Mutating a nanobody against a Tox-REase-5 domain-containing protein

The target is a Tox-REase-5 domain-containing protein from Mycobacterium paragordonae, or possibly one domain of it: MPYQGQISGMERPPSGYLPEYVEINPQTGLPVDYDGHVLRGPREVFLEAKDGFRGLAFAPDNSYWLSRAEGAVGQATRQLDALPEGAVLEWHVSDPYGAAALRELFDSNGLYDVTVIYTPKL

The starting binder is a nanobody: EVQLVESGGGLVQPGGSLRLSCTASGMTFSDYFMGWYRQAPGNQRELAATIGSGGVKIYADSVKGRFTISRDKNTVYLQMNSLKPEDTAVYYCHLRVFLRGGGYEDYWGQGTQVTVSS

Predicted structure:
């Protein structure tokens, strides 16, 4: 999707859904995907792009948003568990209400080490 | 058949605490959310807090930081701290079960009154 490419800095064929950045969870041996990976000085930054999530702020009890919340917590948990030592995990969200809602969701579920950033679509 | 048994409501002063519990009997589901909705006089019923079978917790903005939802098997608990008069409502235990093939079923408790008043 276009927003994912904006955040990762990469463009993919329309049908190309392959993750480019895969880390292995050292405890389970299972692969974990990230949308992007950059260096900021000596620090590795792993990137996840989420387009939207506004409905999580305004309709959190809707079945669609309950499912999306469950998926987001699961994804972020797996990403944190596989994150290399010293690296950071950033979630870039295209909607400011979506970003705020995800920050609150992660805090409520103990995921304090995910940095959630509102990043407007270009 | 699924039945929801609630307890823990009552009258408390502002700043006080209450703990609600709800037990689901007859439940064999693997994919669900269970928690509480609340309804004050003259208002629509609104989500207070809910927890998924996988442990994901979701709170309304108005209770975040003051309420804590938790689950032990088929029983969910809502710890309500720093209660305010605005929290006065009937609190309904709610179970939403997600069905194979899509869709869902809702189950509701009878409600328990929480009153926050000096």
């Amino acid at each position: 999707m276009p927003y994912q490419g904006q955040i990762s800095g990469m463009e993919r064929p329309p049908s190309g859904y392959l993750p480019e950045y895969v880390e292995i969870n050292p405890q389970t041996g299972l692969p974990v995907d990230y949308d992007g990976h950059v260096l900021r000085g000596p620090r590795e930054v792993f990137l996840e792009a989420k387009d939207g999530f506004r409905g999580l702020a305004f309709a959190p009890d809707n079945s669609y948003w309950l499912s999306r919340a469950e998926g987001a917590v699961g994804q972020a948990t797996r990403q944190l568990d596989a994150l290399p030592e010293g690296a950071v995990l950033e979630w870039h969200v295209s909607d400011p209400y979506g970003a705020a809602a995800l920050r609150e969701l992660f805090d409520s579920n103990g995921l304090y080490d995910v940095t959630v950033i509102y990043t407007p679509k270009l | 058949e699924v039945q929801l048994v609630e307890s823990g409501g009552g009258l408390v002063q502002p700043g006080g605490s209450l703990r609600l519990s709800c037990t689901a009997s007859g439940m064999t589901f693997s994919d669900y959310f269970m928690g509480w909705y609340r309804q004050a006089p003259g208002n629509q019923r609104e989500l207070a807090a809910t927890i998924g079978s996988g442990g994901v917790k979701i709170y309304a903005d108005s209770v975040k930081g003051r309420f804590t939802i938790s689950r032990d098997k088929n029983t969910v608990y809502l710890q309500m701290n720093s209660l305010k008069p605005e929290d006065t409502a009937v609190y309904y235990c709610h179970l939403r079960v997600f069905l194979r093939g899509g869709g869902y079923e809702d189950y509701w408790g009878q409600g328990t009154q929480v009153t926050v008043s000096s």

Residues are numbered sequentially along each chain, not by an antibody scheme. The site comprises target loop residues Pro60, Asp61 and Asn62, and helical residues Ser63, Leu66, Ala69, Glu70, Val73, Glu104, Leu105, Ser108 and Asn109. The nanobody meets it with all three CDR loops and part of its framework.

Nothing here is measured in a laboratory: structures and outcomes alike are computed. Every mutation is in the binder, and each variant is made from and compared with the running best, initially the starting design.

1. The first variant has leucine in place of Gly55 and phenylalanine in place of Val56, both in CDR2. Gly55 grazes target Asn109, and Val56 rests against target Glu70 and Val73. The pair is predicted to bind far more weakly, and the starting design stays. No reliable pose emerges. Added bulk may crowd the helices, but neither mutation is tested alone.

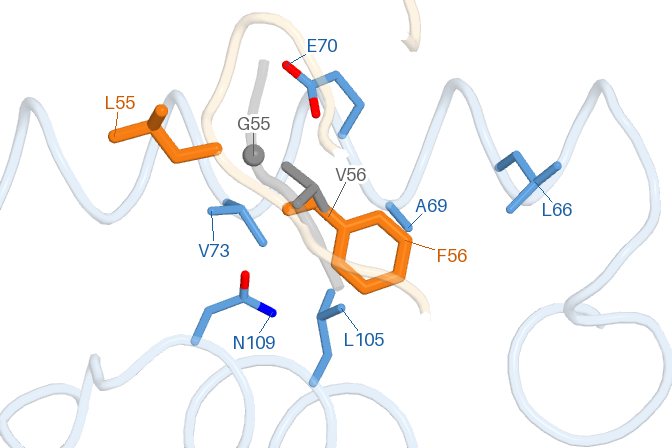
Leucine and phenylalanine in place of Gly55 and Val56 near target Glu70, Val73 and Asn109, with old side chains gray, new ones orange and target residues blue. Each close-up shows one of several predicted models, with close polar atoms joined by dashes; the text goes by what most predictions agree on, which may be fewer bonds.

2. Tyrosine goes in place of Phe98, a CDR3 residue lying against target Ser63. Predicted affinity decreases sharply, and the binder cannot be placed with confidence. The only addition is a hydroxyl, which perhaps lacks room or a hydrogen-bond partner.

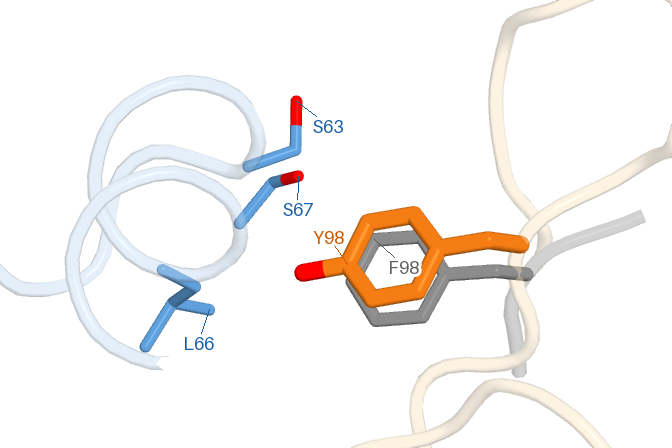
Tyrosine in place of Phe98, with target Ser63, Leu66 and Ser67.

3. This variant puts leucine in place of Gly54, which brushes target Glu70 from CDR2. The result is a large predicted gain, and Leu54 joins the running best. Leucine also only brushes Glu70, so contacts do not explain the gain. Replacing a flexible glycine may steady the loop.

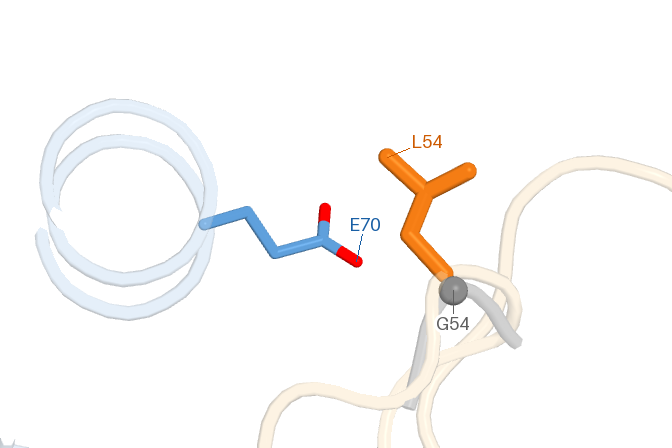
Leucine in place of Gly54, beside target Glu70.

4. Next comes proline in place of Leu54, at the same light contact with target Glu70. It is predicted to impair binding severely, leaving the pose uncertain, so leucine stays. Proline restricts backbone angles and lacks an amide hydrogen, which may be incompatible with this loop's shape.

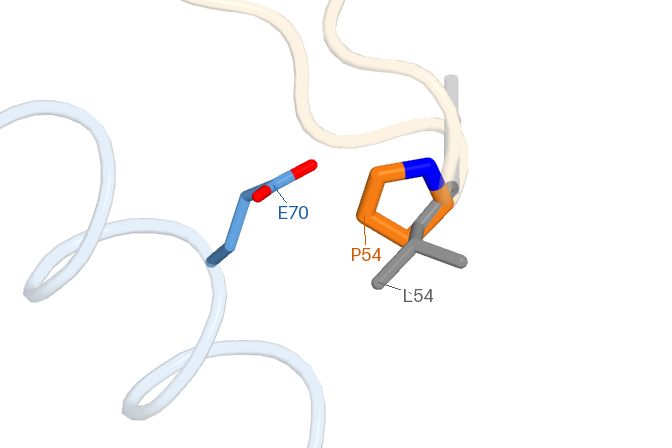
Proline in place of Leu54, overlaid on the earlier pose beside target Glu70.

5. Methionine goes in place of Phe33 in CDR1, and leucine in place of Tyr104 in CDR3. Phe33 covers target Leu66 and Glu70, while Tyr104 leans on target Ser63. The predicted loss is large, with no dependable pose. Losing either flat ring could loosen the packing, but their effects cannot be separated.

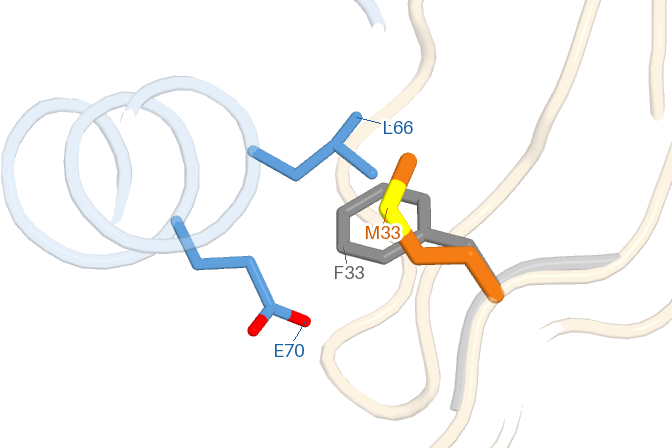
Methionine in place of Phe33, overlaid on the earlier pose with target Leu66 and Glu70.

6. The mutations are leucine in place of Lys57, whose CDR2 backbone hydrogen-bonds to target Asn109, and histidine in place of Tyr104, next to target Ser63. The variant is predicted to bind more tightly, and both are carried forward. Leu57 keeps the backbone bond and adds packing against Asn109, while His104 hydrogen-bonds to Ser63. Either new contact, or both, could account for the gain.

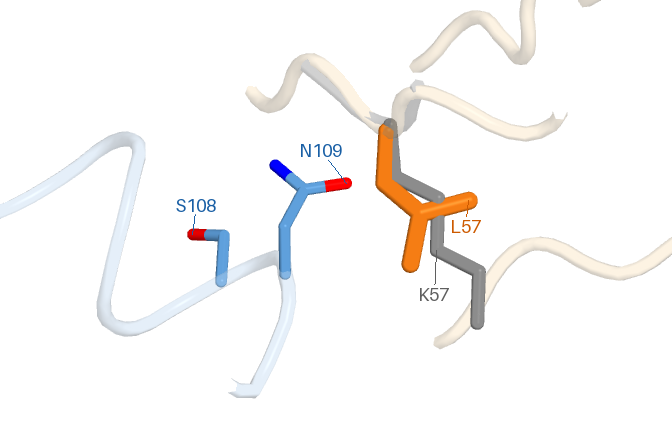
Leucine in place of Lys57, with target Ser108 and Asn109.

7. CDR2 receives alanine in place of Thr50 and aspartate in place of Gly52. The old residues lightly touch target Leu66 and Glu70, respectively. Predicted affinity decreases greatly, and no convincing complex forms. Aspartate may be repelled by Glu70, and alanine offers Leu66 less surface, so either could contribute.

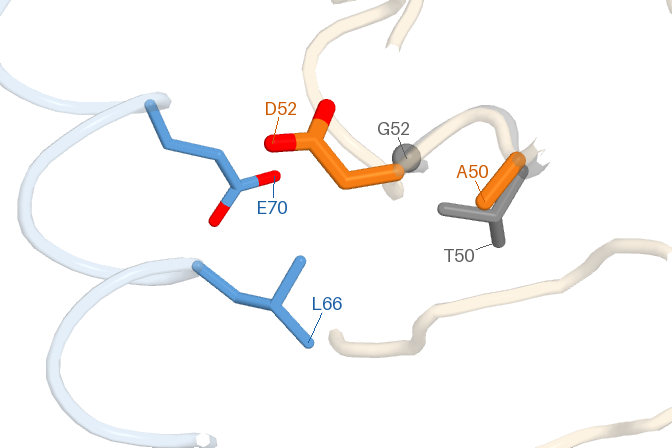
Alanine and aspartate in place of Thr50 and Gly52, overlaid on the earlier pose with target Leu66 and Glu70.

8. Tryptophan goes in place of Ser53, a CDR2 residue just within reach of target Glu70. This is predicted to impair binding greatly. Yet Trp53 packs against Glu70 and makes a backbone hydrogen bond to it, binder Leu54 also settles against it, and the negative charge of binder Asp31 is no longer close by. These favorable-looking contacts do not explain the loss.

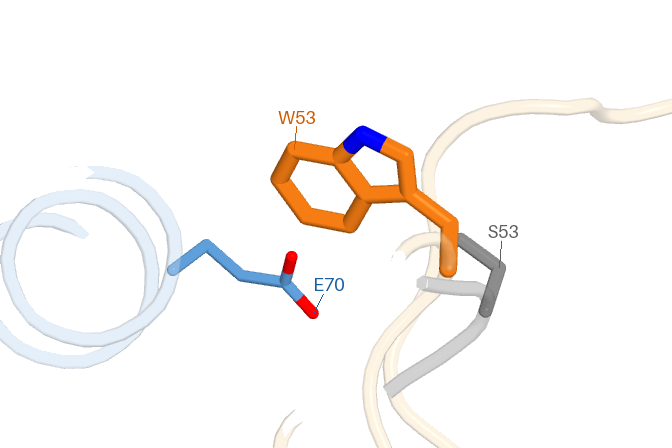
Tryptophan in place of Ser53, beside target Glu70.

9. This variant combines methionine in place of Leu57, which contacts target Asn109, with leucine in place of Arg96. From CDR3, Arg96 hydrogen-bonds to the target's Asp61 backbone and Ser63. A large predicted loss follows. Met57 preserves the Asn109 contacts, but Leu96 merely rests against Ser63. Binder Phe98 shifts from target Leu66 to Ser67, and binder His104 gains packing against Ser63. The missing arginine bonds are a plausible cause, though methionine may contribute.

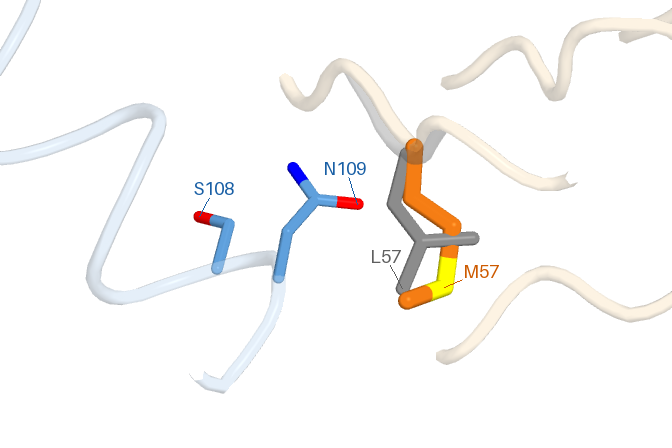
Methionine in place of Leu57, with target Ser108 and Asn109.

10. Isoleucine goes in place of Met34, a CDR1 residue with no consistent target contact. The variant is predicted to bind more weakly. Isoleucine makes no consistent contact either, so the interface offers no explanation. This position usually faces the nanobody's core, where a branched side chain might disturb support for neighboring Phe33.

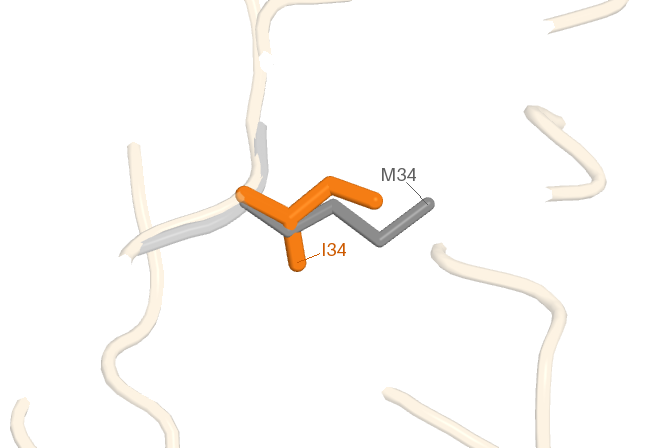
Isoleucine in place of Met34, with no target residue near enough to draw.

11. The mutation is leucine in place of Thr50, which only skims target Leu66. Predicted affinity increases, and Leu50 enters the running best. It now packs against Leu66, suggesting that a longer nonpolar side chain fills space beside this hydrophobic residue.

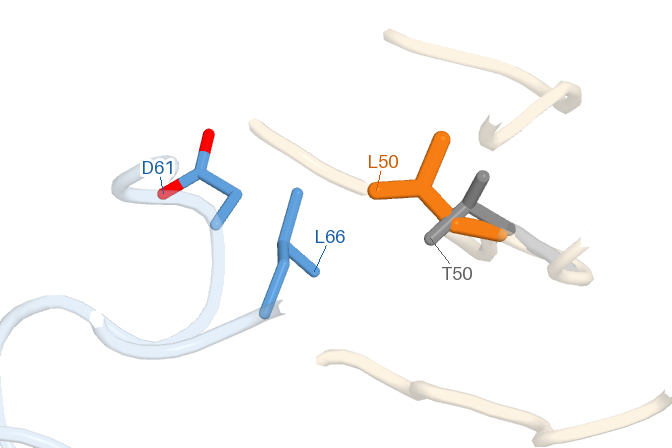
Leucine in place of Thr50, with target Asp61 and Leu66.

12. Glutamate goes in place of Leu50, the new partner of target Leu66. The variant is predicted to bind much more weakly and has no trustworthy pose, so leucine is retained. Burying a carboxylate beside Leu66, near the target's acidic Asp61, is probably costly.

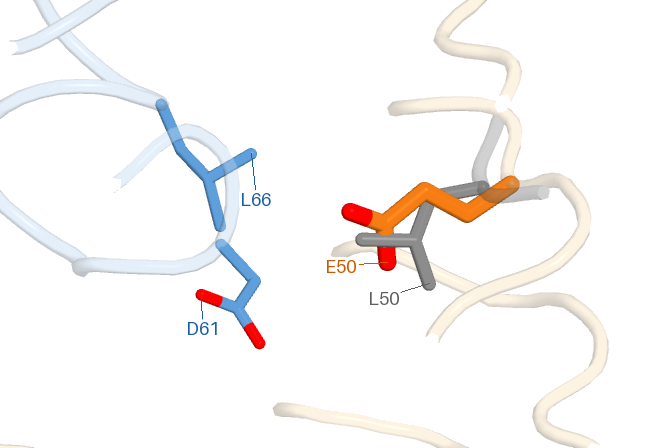
Glutamate in place of Leu50, with target Asp61 and Leu66.

13. Leucine goes in place of both Ile58 and Arg96. Ile58 in CDR2 sits against target Leu66, and Arg96 bonds to target Asp61 and Ser63. Predicted affinity decreases steeply, and the binder's placement is unresolved. Leucine cannot supply arginine's hydrogen bonds, and altered branching at 58 may also spoil the fit.

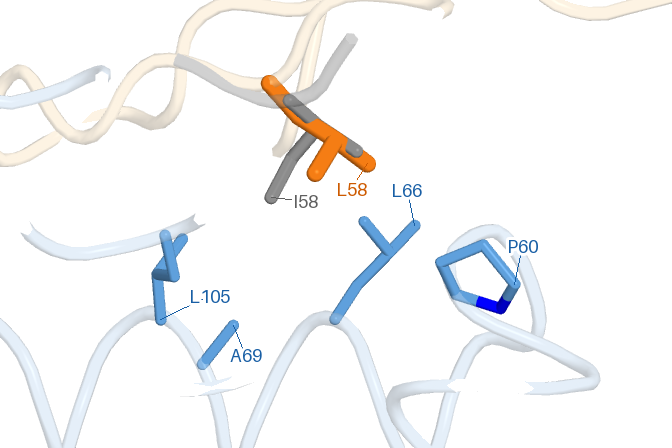
Leucine in place of Ile58, with target Pro60, Leu66, Ala69 and Leu105.

14. This variant has asparagine in place of Asp31, a CDR1 acid near target Glu70, and threonine in place of Leu50, which packs against target Leu66. Together they are predicted to impair binding. Asn31 removes the like-charge pairing but hardly reaches Glu70, and Thr50 again only skims Leu66. Given variant 11, lost packing is the likely reason; the effect of Asn31 alone is unknown.

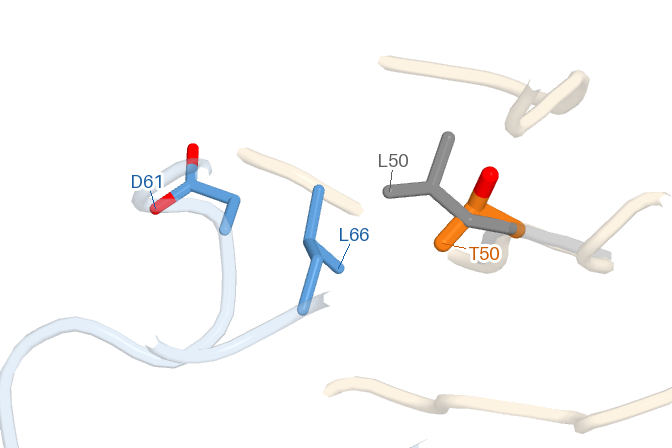
Threonine in place of Leu50, with target Asp61 and Leu66.

15. Threonine in place of Arg96 changes only the residue that bridges the target's Asp61 backbone and Ser63. The outcome is a predicted loss. Thr96 holds no steady contact, although binder Leu54 and His104 gain packing against target Glu70 and Ser63, respectively. This single mutation suggests that arginine's reach and hydrogen-bond donors matter.

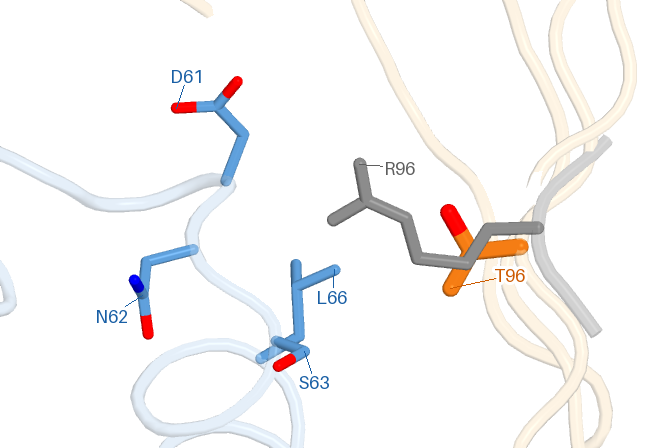
Threonine in place of Arg96, with target Asp61, Asn62, Ser63 and Leu66.

16. CDR3 receives proline in place of Arg96, the partner of target Asp61 and Ser63, and tryptophan in place of Phe98, which lies against target Ser63 and Leu66. The variant is predicted to bind far more weakly. It adopts a different pose, with Pro96 against target Phe58 and Tyr97, and Trp98 against target Pro60. Lost hydrogen bonds, a constrained backbone or a larger ring could each disfavor the earlier arrangement.

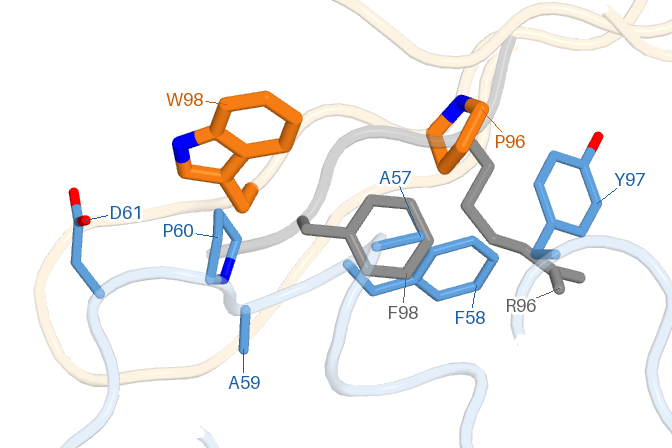
Proline and tryptophan in place of Arg96 and Phe98, with the old binder overlaid on the new pose near target Phe58, Pro60 and Tyr97.

17. Glutamine goes in place of Val56, which nestles against target Glu70 and Val73. The predicted loss is large, and no pose is credible. A longer, polar side chain probably suits this partly nonpolar patch poorly.

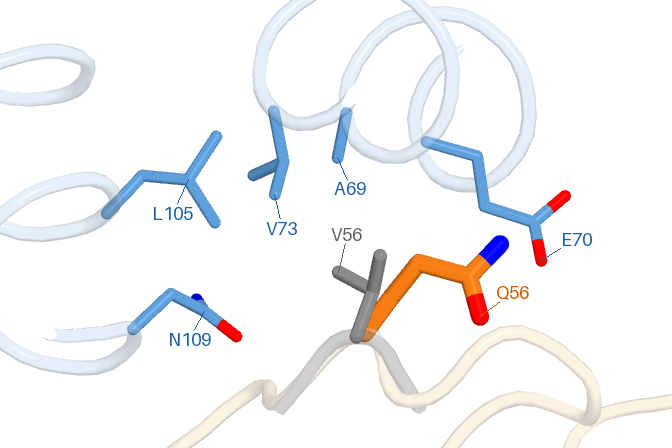
Glutamine in place of Val56, overlaid on the earlier pose with target Ala69, Glu70 and Val73.

18. The mutation is isoleucine in place of Gly52, in glancing contact with target Glu70. Predicted affinity decreases sharply, without a well-defined complex. Since uncharged isoleucine fares poorly, as did the aspartate-bearing variant 7, limited space or a need for glycine's backbone freedom seems likely.

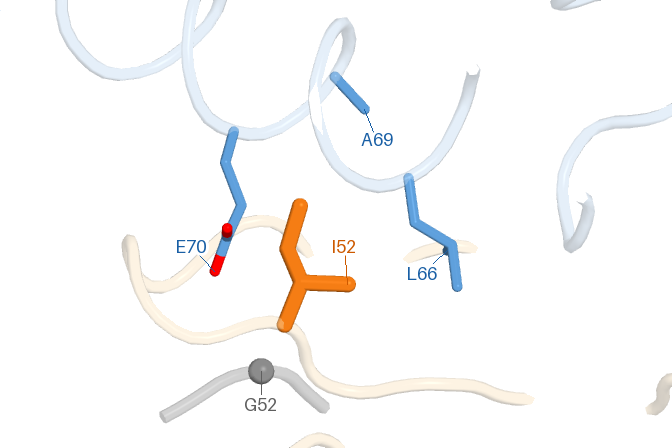
Isoleucine in place of Gly52, overlaid on the earlier pose with target Leu66, Ala69 and Glu70.

19. Threonine in place of Val56 exchanges a methyl for a hydroxyl at the contact with target Glu70 and Val73. It is predicted to impair binding severely, and the pose is again uncertain. The two side chains have nearly the same shape, so polarity is the likely problem.

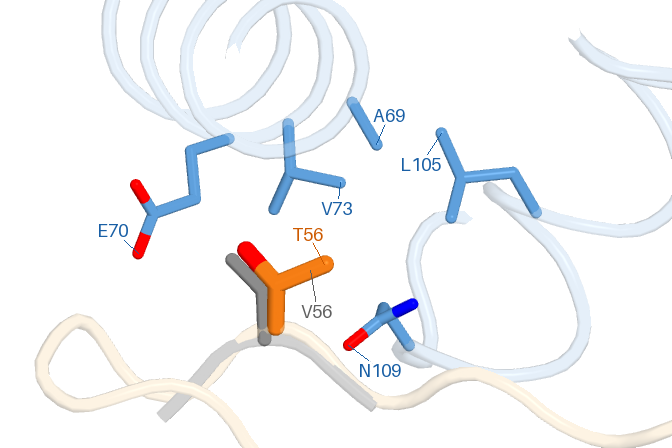
Threonine in place of Val56, overlaid on the earlier pose with target Ala69, Glu70 and Val73.

The overall best is variant 11, carrying Leu50, Leu54, Leu57 and His104: EVQLVESGGGLVQPGGSLRLSCTASGMTFSDYFMGWYRQAPGNQRELAALIGSLGVLIYADSVKGRFTISRDKNTVYLQMNSLKPEDTAVYYCHLRVFLRGGGHEDYWGQGTQVTVSS

It is predicted to bind far more tightly than the starting design, and its interface is modelled with confidence.

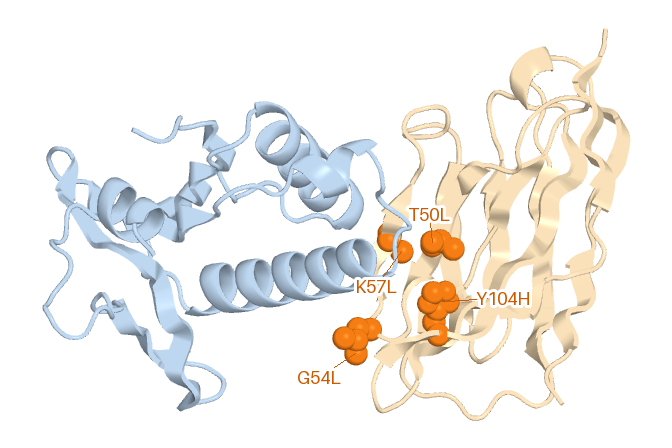
The whole final complex, with the target pale blue, the binder pale orange and side chains that differ from the start as orange spheres.

The predictions favor a binder that covers the target's Leu66 to Val73 stretch with closely fitted nonpolar side chains. Binder Phe33, Leu50, Ile58 and Phe98 surround Leu66, while small, nonpolar Val56 meets Glu70 and Val73. Elsewhere in CDR2, they favor glycine at 52, serine over tryptophan at 53, and leucine at 54, possibly for loop shape.

Around this center, the favored design makes polar contacts. Binder Arg96 supplies long-reaching hydrogen-bond donors to target Asp61 and Ser63. Binder His104 and Leu57, supported only as a pair, engage target Ser63 and Asn109. In the framework, which no variant tests, Tyr37 hydrogen-bonds to target Asp61 and Lys64 forms a salt bridge with target Glu104.

The predictions disfavor negative charge at binder position 50, bulk at 52 or 53, proline at 54, polarity at 56, a hydroxyl on Phe98, isoleucine at 34 and the removal of Arg96.